Editing a nanobody against CasE

This site on CasE, a CRISPR-associated protein from Tissierellia, poses a mixed chemical problem. Its helices and loops set hydrophobic and aromatic side chains among charges and polar backbone groups, and a binder has to accommodate them all as it displaces water. Every structure and effect on binding described here is computed rather than measured.

Target sequence: MYLSRVKIDYYNLKSIKELNHLGAYHSWVEDSFPEEREKPKNERKRKLWRVDELRGEYYLIVLSENKPDFEKLEKYGVKNTAESKNYERLLDSIKPGMRARFKIELNTVYSNAKNAEKGKRGRVVPVPHEKLGEFFLDRTEKNGFLVNKNELAITNIGKKLFLRKKEEEKGARVNLVSATFEGILTVTDEEKFRETLVMGIGRKKAYGFGLLTIIPCNE

Starting nanobody sequence: QVQLVEYGGGSVQAGGYLRLSCVASGSISSFYEIGWYRQAPGKERELVASIFWLGITHYADSVKGRFTISRDNAKNTVYLQMNSLKPEDTAVYYCAAHYFGDPRFKYWGQGTQVTVSS

The predicted pose of the binder on its target:
Amino acid sequence: MYLSRVKIDYYNLKSIKELNHLGAYHSWVEDSFPEEREKPKNERKRKLWRVDELRGEYYLIVLSENKPDFEKLEKYGVKNTAESKNYERLLDSIKPGMRARFKIELNTVYSNAKNAEKGKRGRVVPVPHEKLGEFFLDRTEKNGFLVNKNELAITNIGKKLFLRKKEEEKGARVNLVSATFEGILTVTDEEKFRETLVMGIGRKKAYGFGLLTIIPCNE
Amino acid sequence: QVQLVEYGGGSVQAGGYLRLSCVASGSISSFYEIGWYRQAPGKERELVASIFWLGITHYADSVKGRFTISRDNAKNTVYLQMNSLKPEDTAVYYCAAHYFGDPRFKYWGQGTQVTVSS
């Protein structure tokens, strides 16, 4: 496992114009693993990614099994800013009771229960803003961690455009509702939590959701 | 559907200033890019300045340092402050915008005339 990043060059006009929807970021990430691109889609490894801001600069963060091709990762990036770190040290450090600062962005939807009785998945609807805290907290224990309500912040709520290529004749534009959750977590199950860090949480992981990043607390 | 209306055009002496406004009928926070374009007689329409959803700005070399693009999301308005105007800045100025993931459909205003006398 590798955690990689590149500084996004939004000051390059062609780059900022092309990065105008989530599908463009998804393609950028997938193109950064050219040997995987030669394989059938069902054999490709999962990549988790997110755009993070630090001191006014924007970074593409990628968690992947394979190391990315840095020339491909720098396609929309500032030259010589791509880097990778081995993620195994962080994974090996996970212990029950460990506390860490965390950040995750989720596609904040739930299934409408009215349609579940028809033997089909219910319709997916946005989580109301006042329910976002509960939505996140309901998803922590099964993923091997807990967050105290008073140590949880919702730092961004929005919609992100996903443009589907050739999926429908209608030229469908899909608005993906999102929220960013930050705070302090406590690890409860080390095996579940390692899997959570590697596999992510929730829907639309290929489109920049579900990457849980942590910074261990010194306690 | 979104409508864009430009305001603030007019005539001014060289070295003067003007501020153009582009008022949108809907929320400008939904746009990926809002830009100012201009077209002088007998010339192609050219990009003057753009502002993107993150507040990142881009300027044509001919106006850099003299023009400033900004936005006010509460008023659904984008501004072009034009300082140190030159006769070669004389053109019809158009506001244009597009949503995330829809580069084929730019919404255009009707244009506003800017005339700079020597």

Numbering is sequential along each chain, with no antibody scheme applied. Each round edits the binder, starting from the best design so far, called the parent.

Round 1. Does the glycine 101 to proline variant gain or lose predicted affinity?

Prediction: It loses a great deal. In the parent, Gly101 of CDR3 forms a backbone-to-backbone hydrogen bond with target Asn20, whereas the variant cannot be placed reliably. Proline lacks an amide hydrogen and restricts the backbone, either of which could disrupt that pairing.

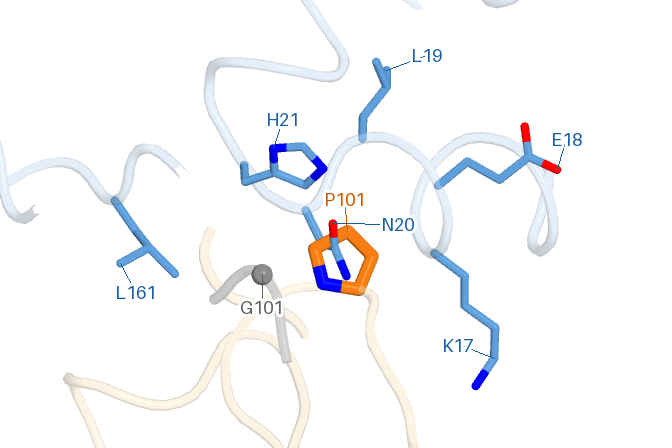
Glycine 101 to proline is overlaid on the parent's pose, with the old residue gray, the new one orange and target residues, including Leu19, Asn20 and His21, blue. Throughout, dashed lines are the polar contacts of just the one model drawn; a bond that most other predictions lack is treated as absent in the text.

Round 2. Do tyrosine 32 to phenylalanine and isoleucine 56 to methionine make the modelled association less stable?

Prediction: Yes, much less stable. The parent's Tyr32, in CDR1, lies against target Ile16, Leu19 and Asn20 and hydrogen-bonds to the backbone of Ile16 and Leu19. Its Ile56, in CDR2, touches target Tyr10, Tyr11 and Ile16. The variant has no dependable placement, and this round cannot separate the edits.

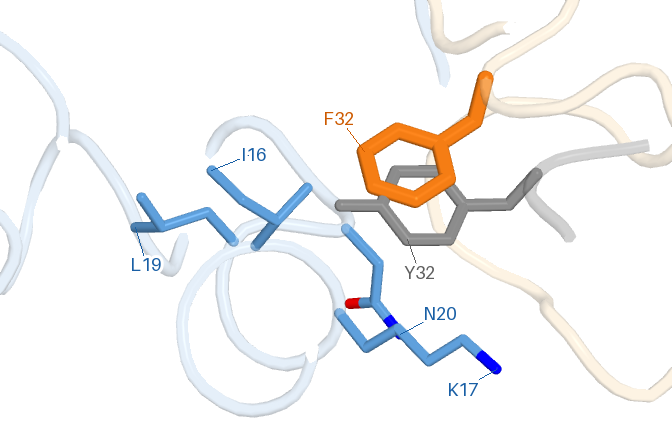
Tyrosine 32 to phenylalanine is shown with target Ile16, Leu19 and Asn20.

Round 3. Is tyrosine 32 to phenylalanine alone tolerated without loss of predicted affinity?

Prediction: No, affinity falls sharply, and the binding position becomes uncertain. Phenylalanine keeps the ring but lacks the hydroxyl, suggesting that the hydrogen bonding to the backbone of target Ile16 and Leu19 is what hydrophobic contact cannot replace. This edit could by itself account for round 2.

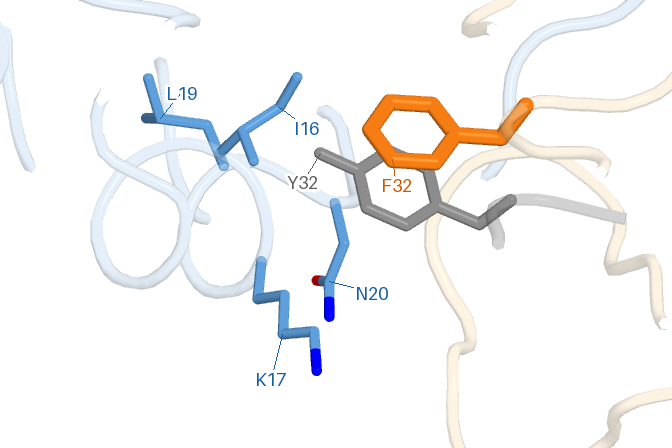
Tyrosine 32 to phenylalanine appears beside target Ile16, Lys17, Leu19 and Asn20.

Round 4. Are tyrosine 32 to tryptophan and histidine 98 to glutamine expected to damage the interface?

Prediction: Yes, binding likely suffers badly, and no clear complex emerges. Tryptophan is bulkier than tyrosine and holds its hydrogen-bond donor elsewhere, so it may fit poorly against the target backbone at Ile16 and Leu19. The parent's His98, in CDR3, makes no consistent target contact, but its replacement could still alter the loop.

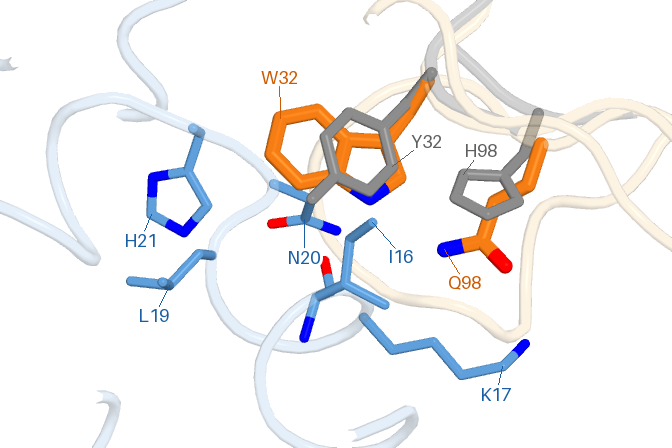
Tyrosine 32 to tryptophan and histidine 98 to glutamine are overlaid on the parent's pose near target Ile16, Leu19 and Asn20.

Round 5. With tyrosine 32 to phenylalanine and glycine 101 to proline, does the variant retain less predicted affinity than the parent?

Prediction: Yes, far less, and its placement is unreliable. Each edit is damaging alone, and neither rescues the other. Together they probably weaken the hold of both CDR1 and CDR3 on the target backbone from Ile16 to Asn20.

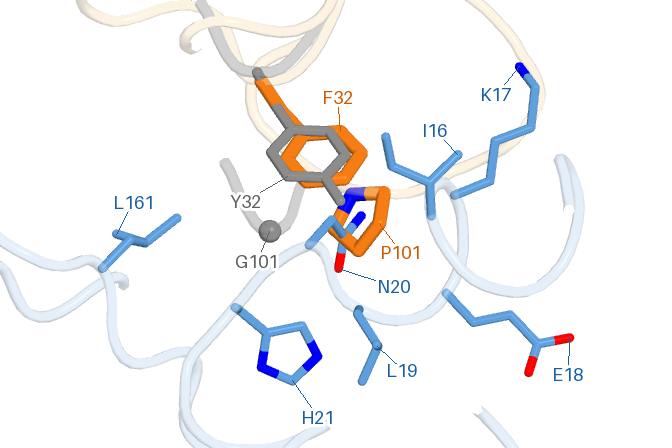
Tyrosine 32 to phenylalanine and glycine 101 to proline are overlaid on the parent's pose near target Ile16, Leu19 and Asn20.

Round 6. How does the variant with isoleucine 56 to threonine and proline 103 to arginine fare against the parent?

Prediction: It fares far worse, with no well-defined binding position. Threonine puts a smaller, polar side chain where Ile56 meets target Tyr10, Tyr11 and Ile16. The parent's Pro103, in CDR3, only grazes target Asn20, but arginine adds bulk, charge and backbone freedom. Either edit could be responsible.

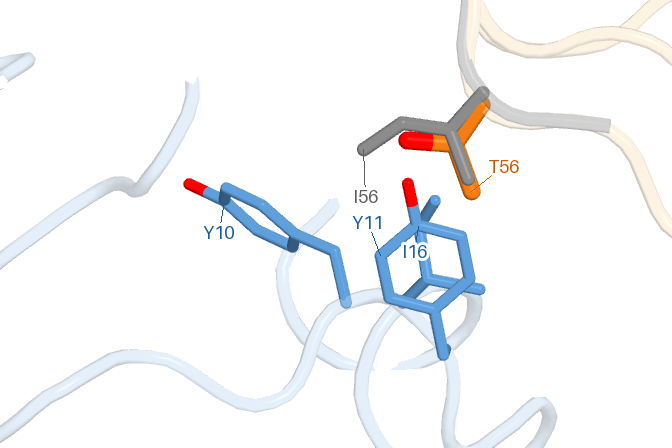
Isoleucine 56 to threonine is overlaid on the parent's pose beside target Tyr10, Tyr11 and Ile16.

Round 7. Does the leucine 54 to valine variant gain or lose predicted affinity?

Prediction: It gains a great deal and becomes the parent. In CDR2, Leu54 rests against target Tyr10 and Tyr58, while Val54 meets Tyr10 and Tyr11 in a shifted pose. Binder Trp53 now reaches target Tyr58, and binder His58 touches and hydrogen-bonds to target Lys17. In exchange, binder Glu33 loses its salt bridge to Lys17, and binder Ile56 leaves target Tyr10. The shorter side chain plausibly lets CDR2 settle more comfortably against these aromatic rings.

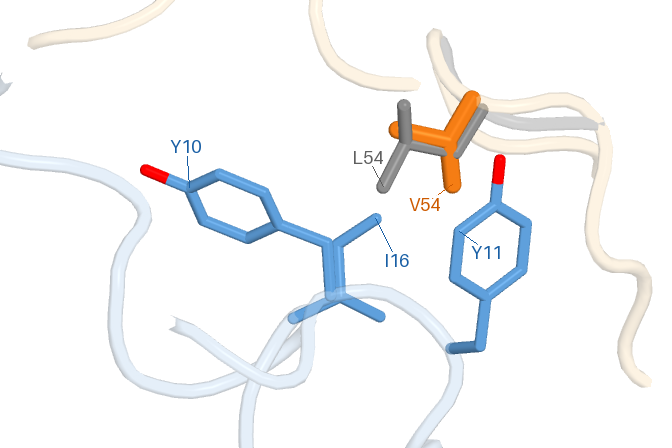
Leucine 54 to valine is shown with target Tyr10, Tyr11 and Ile16, the old binder overlaid on the new pose.

Round 8. Do valine 54 to isoleucine and aspartate 102 to serine make the modelled association less stable?

Prediction: Yes, much less stable, and the complex is poorly defined. Isoleucine's extra carbon may crowd target Tyr10 and Tyr11, while serine cannot keep the salt bridge between Asp102 of CDR3 and target Arg173. Neither effect is isolated.

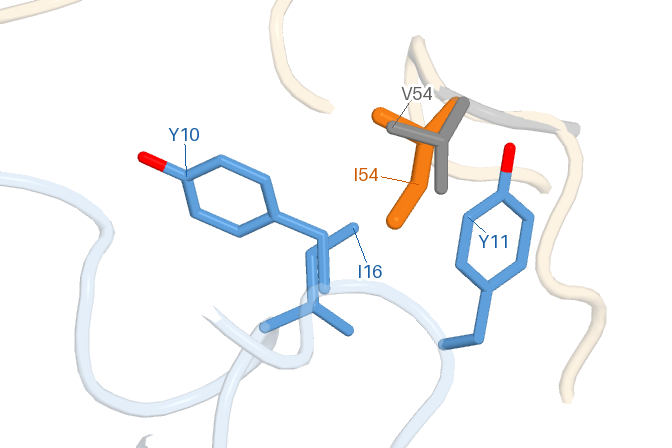
Valine 54 to isoleucine is overlaid on the parent's pose beside target Tyr10, Tyr11 and Ile16.

Round 9. In the Val54 parent, is tyrosine 32 to phenylalanine tolerated without loss of predicted affinity?

Prediction: No, the loss is large, and the variant finds no convincing position. The parent's Tyr32 still hydrogen-bonds to the backbone of target Ile16 and Leu19, and the improved CDR2 apparently cannot compensate for the missing hydroxyl.

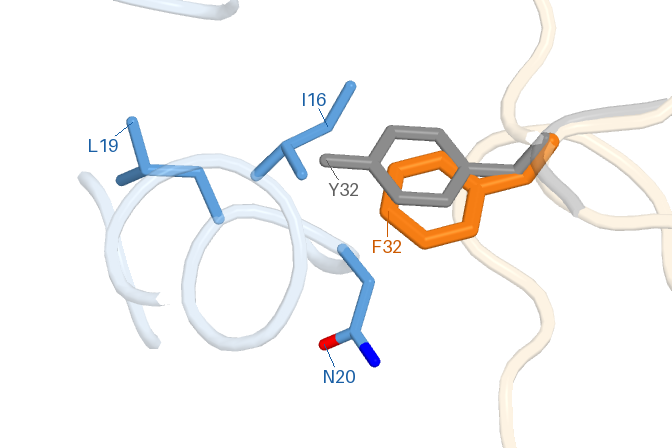
Tyrosine 32 to phenylalanine is overlaid on the parent's pose beside target Ile16, Leu19 and Asn20.

Round 10. Are phenylalanine 52 to tyrosine and phenylalanine 100 to leucine expected to damage the interface?

Prediction: Yes, binding likely suffers severely, and the new contacts are uncertain. Phe52 of CDR2 lies on the target helix at Leu13, Ile16 and Lys17. Phe100 of CDR3, initially against target Leu161, meets Asn20, His21, Leu22 and Tyr25 in this parent. Burying a hydroxyl at the first position or losing the ring at the second could each be costly.

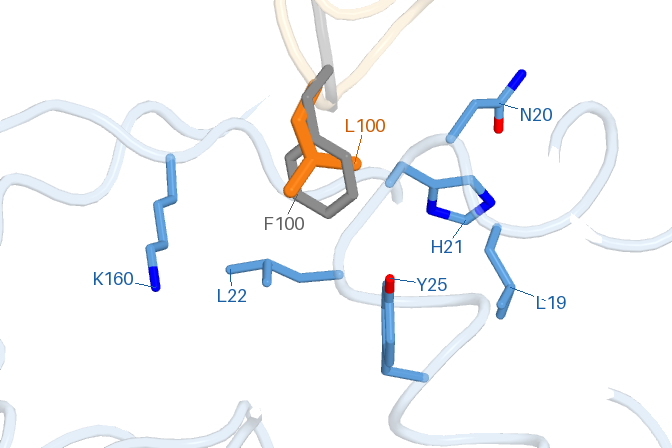
Phenylalanine 100 to leucine is shown with target Asn20, His21, Leu22 and Tyr25.

Round 11. With valine 54 to leucine and phenylalanine 100 to tyrosine, does the variant retain less predicted affinity than the parent?

Prediction: Yes, far less, with no trustworthy placement. Restoring leucine beside target Tyr10 reverses round 7 and probably contributes. Tyrosine adds a hydroxyl near target His21 and Leu22, but this pairing does not reveal its share.

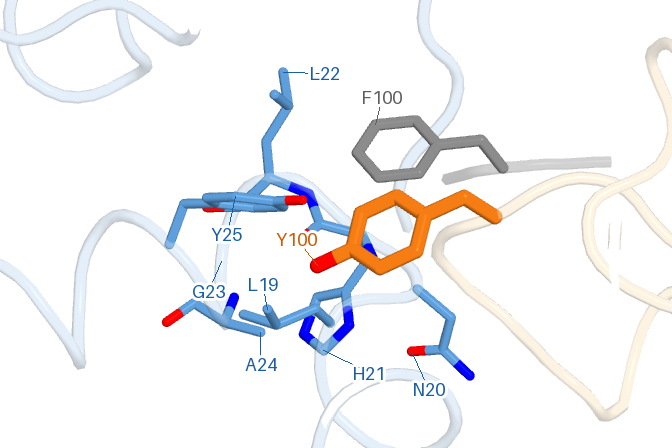
Phenylalanine 100 to tyrosine is overlaid on the parent's pose near target His21, Leu22 and Tyr25.

Round 12. How does the phenylalanine 52 to arginine variant fare against the parent?

Prediction: It fares far worse, and its position is unresolved. A flexible, positive side chain replaces the ring covering target Leu13, Ile16 and Lys17. Arginine likely suits the hydrophobic residues poorly and may repel the lysine.

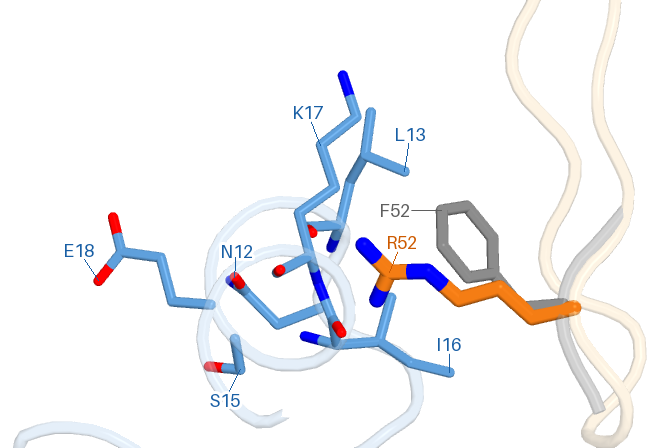
Phenylalanine 52 to arginine is overlaid on the parent's pose beside target Leu13, Ile16 and Lys17.

Round 13. Does the phenylalanine 105 to tyrosine variant gain or lose predicted affinity?

Prediction: Neither; affinity is about the same, and the parent is kept. Either ring at this CDR3 position rests against target Arg173, suggesting room for the hydroxyl but no benefit from it. The hydrogen bond from binder His58 to target Lys17 disappears without evident cost.

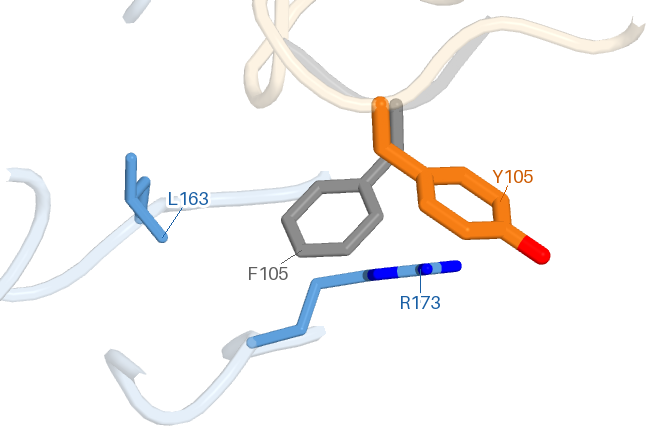
Phenylalanine 105 to tyrosine is shown with target Leu163 and Arg173.

Round 14. Do phenylalanine 100 to tyrosine and glycine 101 to isoleucine make the modelled association less stable?

Prediction: Yes, much less stable, leaving no reliable arrangement. Tyrosine makes the ring beside target Leu22 more polar, and isoleucine adds a branched side chain where the binder backbone pairs with target Asn20. Either or both may dislodge CDR3.

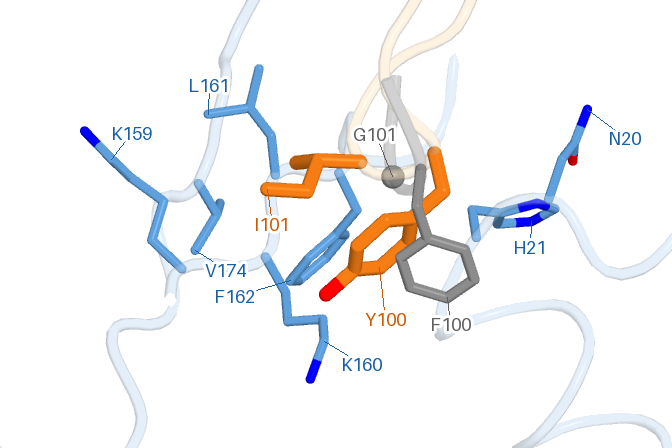
Phenylalanine 100 to tyrosine and glycine 101 to isoleucine are overlaid on the parent's pose near target Asn20, His21 and Leu161.

Round 15. Is phenylalanine 100 to valine tolerated without loss of predicted affinity?

Prediction: No, affinity drops steeply, and the binder cannot be located with confidence. Valine is hydrophobic but probably too short to cover the surface that the ring spans across target Asn20, His21, Leu22 and Tyr25.

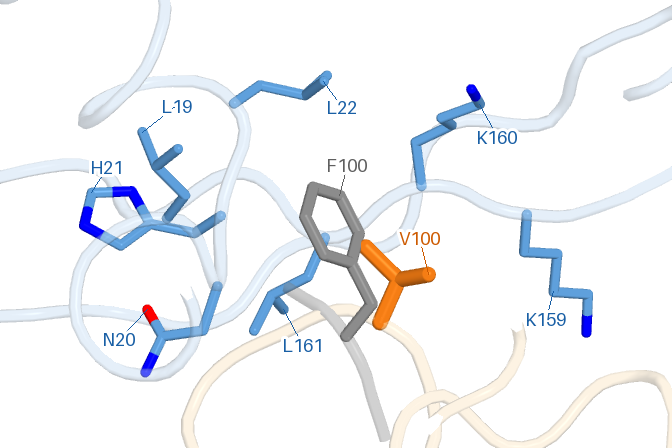
Phenylalanine 100 to valine is shown with target Asn20, His21, Leu22 and Leu161.

Round 16. Is phenylalanine 100 to tyrosine alone expected to damage the interface?

Prediction: Yes, binding likely suffers greatly. Tyr100 keeps contact with target Asn20, His21 and Leu22, trades Tyr25 for Leu161, and adds hydrogen bonds to the backbone of His21 and Leu22. These contacts do not explain so large a loss. Perhaps the new bonds fail to repay the cost of stripping water from the hydroxyl and moving the ring.

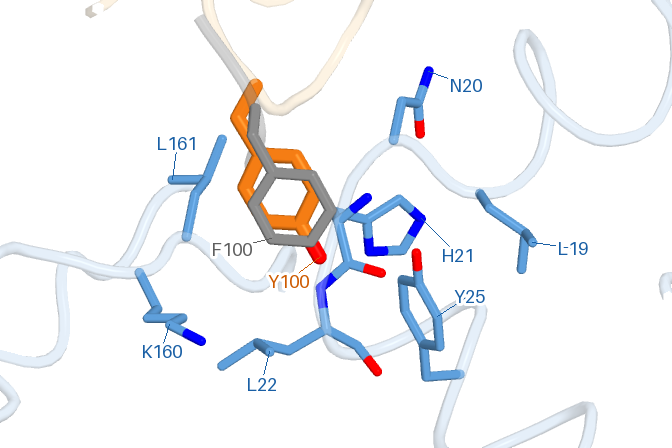
Phenylalanine 100 to tyrosine is shown with target His21, Leu22, Tyr25 and Leu161.

Round 17. Does the phenylalanine 105 to tryptophan variant retain less predicted affinity than the parent?

Prediction: Yes, far less, and its placement is doubtful. Since phenylalanine and tyrosine both fit against target Arg173, the size or shape of tryptophan's double ring is the likely obstacle.

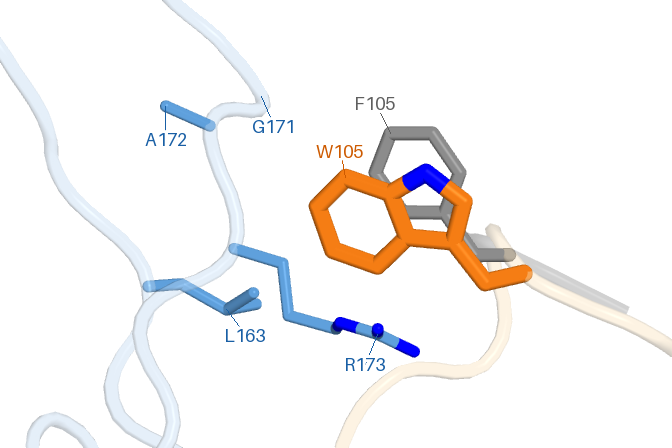
Phenylalanine 105 to tryptophan is shown with target Leu163, Ala172 and Arg173.

Round 18. How does the variant with isoleucine 56 to methionine and proline 103 to asparagine fare against the parent?

Prediction: It fares better and becomes the parent. Met56 touches target Tyr11, Leu13 and Ile16, as isoleucine does, while Asn103 gives up proline's contact with target Asn20 and finds no lasting partner. The pose shifts: binder Val54 gains a backbone hydrogen bond to target Tyr11 and contact with Tyr58, and binder Asp102 gains a backbone hydrogen bond to target Asn20. Binder His58 lets go of target Lys17. A more adaptable side chain at 56 or a freer backbone at 103 may allow this adjustment, but neither edit can be credited alone.

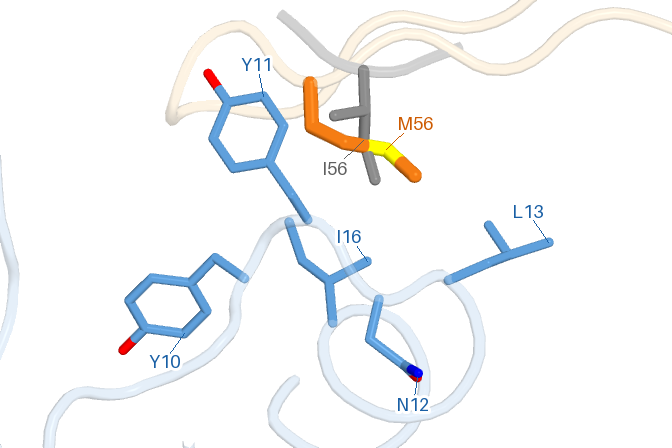
Isoleucine 56 to methionine is shown with target Tyr11, Leu13 and Ile16.

The best design overall comes from round 18. It carries leucine 54 to valine, isoleucine 56 to methionine and proline 103 to asparagine, and is predicted to bind far better than the start, with a confidently modelled interface.

Final sequence: QVQLVEYGGGSVQAGGYLRLSCVASGSISSFYEIGWYRQAPGKERELVASIFWVGMTHYADSVKGRFTISRDNAKNTVYLQMNSLKPEDTAVYYCAAHYFGDNRFKYWGQGTQVTVSS

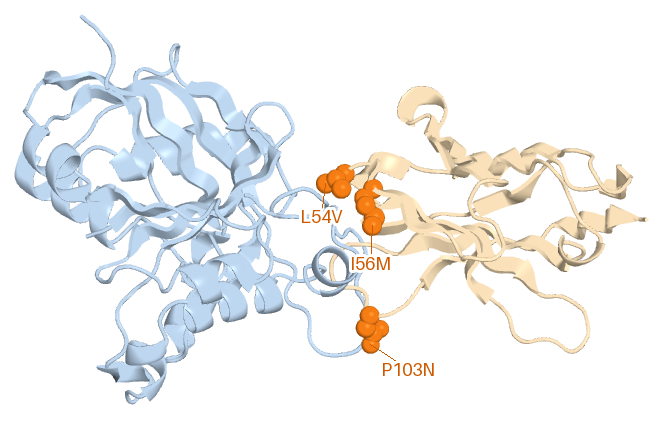
The whole final complex is shown with the target pale blue, the binder pale orange and side chains that differ from the start as orange spheres.

Against this target, the predictions favor hydrogen bonds to the backbone between Ile16 and Asn20, flanked by well-fitted hydrophobic contacts. The binder supplies those bonds through Tyr32, which appears to need its hydroxyl, and the backbone of Gly101, with Asp102 also bonding to target Asn20. In CDR2 they favor aromatic Phe52 on the target helix, Trp53 against target Tyr10, Tyr58 and Phe162, a compact valine at 54 and a hydrophobic residue at 56, where methionine helps when paired with Asn103. In CDR3 they favor phenylalanine at 100, against target Leu22, Tyr25 and their neighbors, and phenylalanine or tyrosine at 105.

The predictions argue against removing the binder's hydroxyl at 32, placing arginine at 52 or proline at 101, keeping the longer leucine at 54, shrinking or hydroxylating the side chain at 100, and using tryptophan at 105.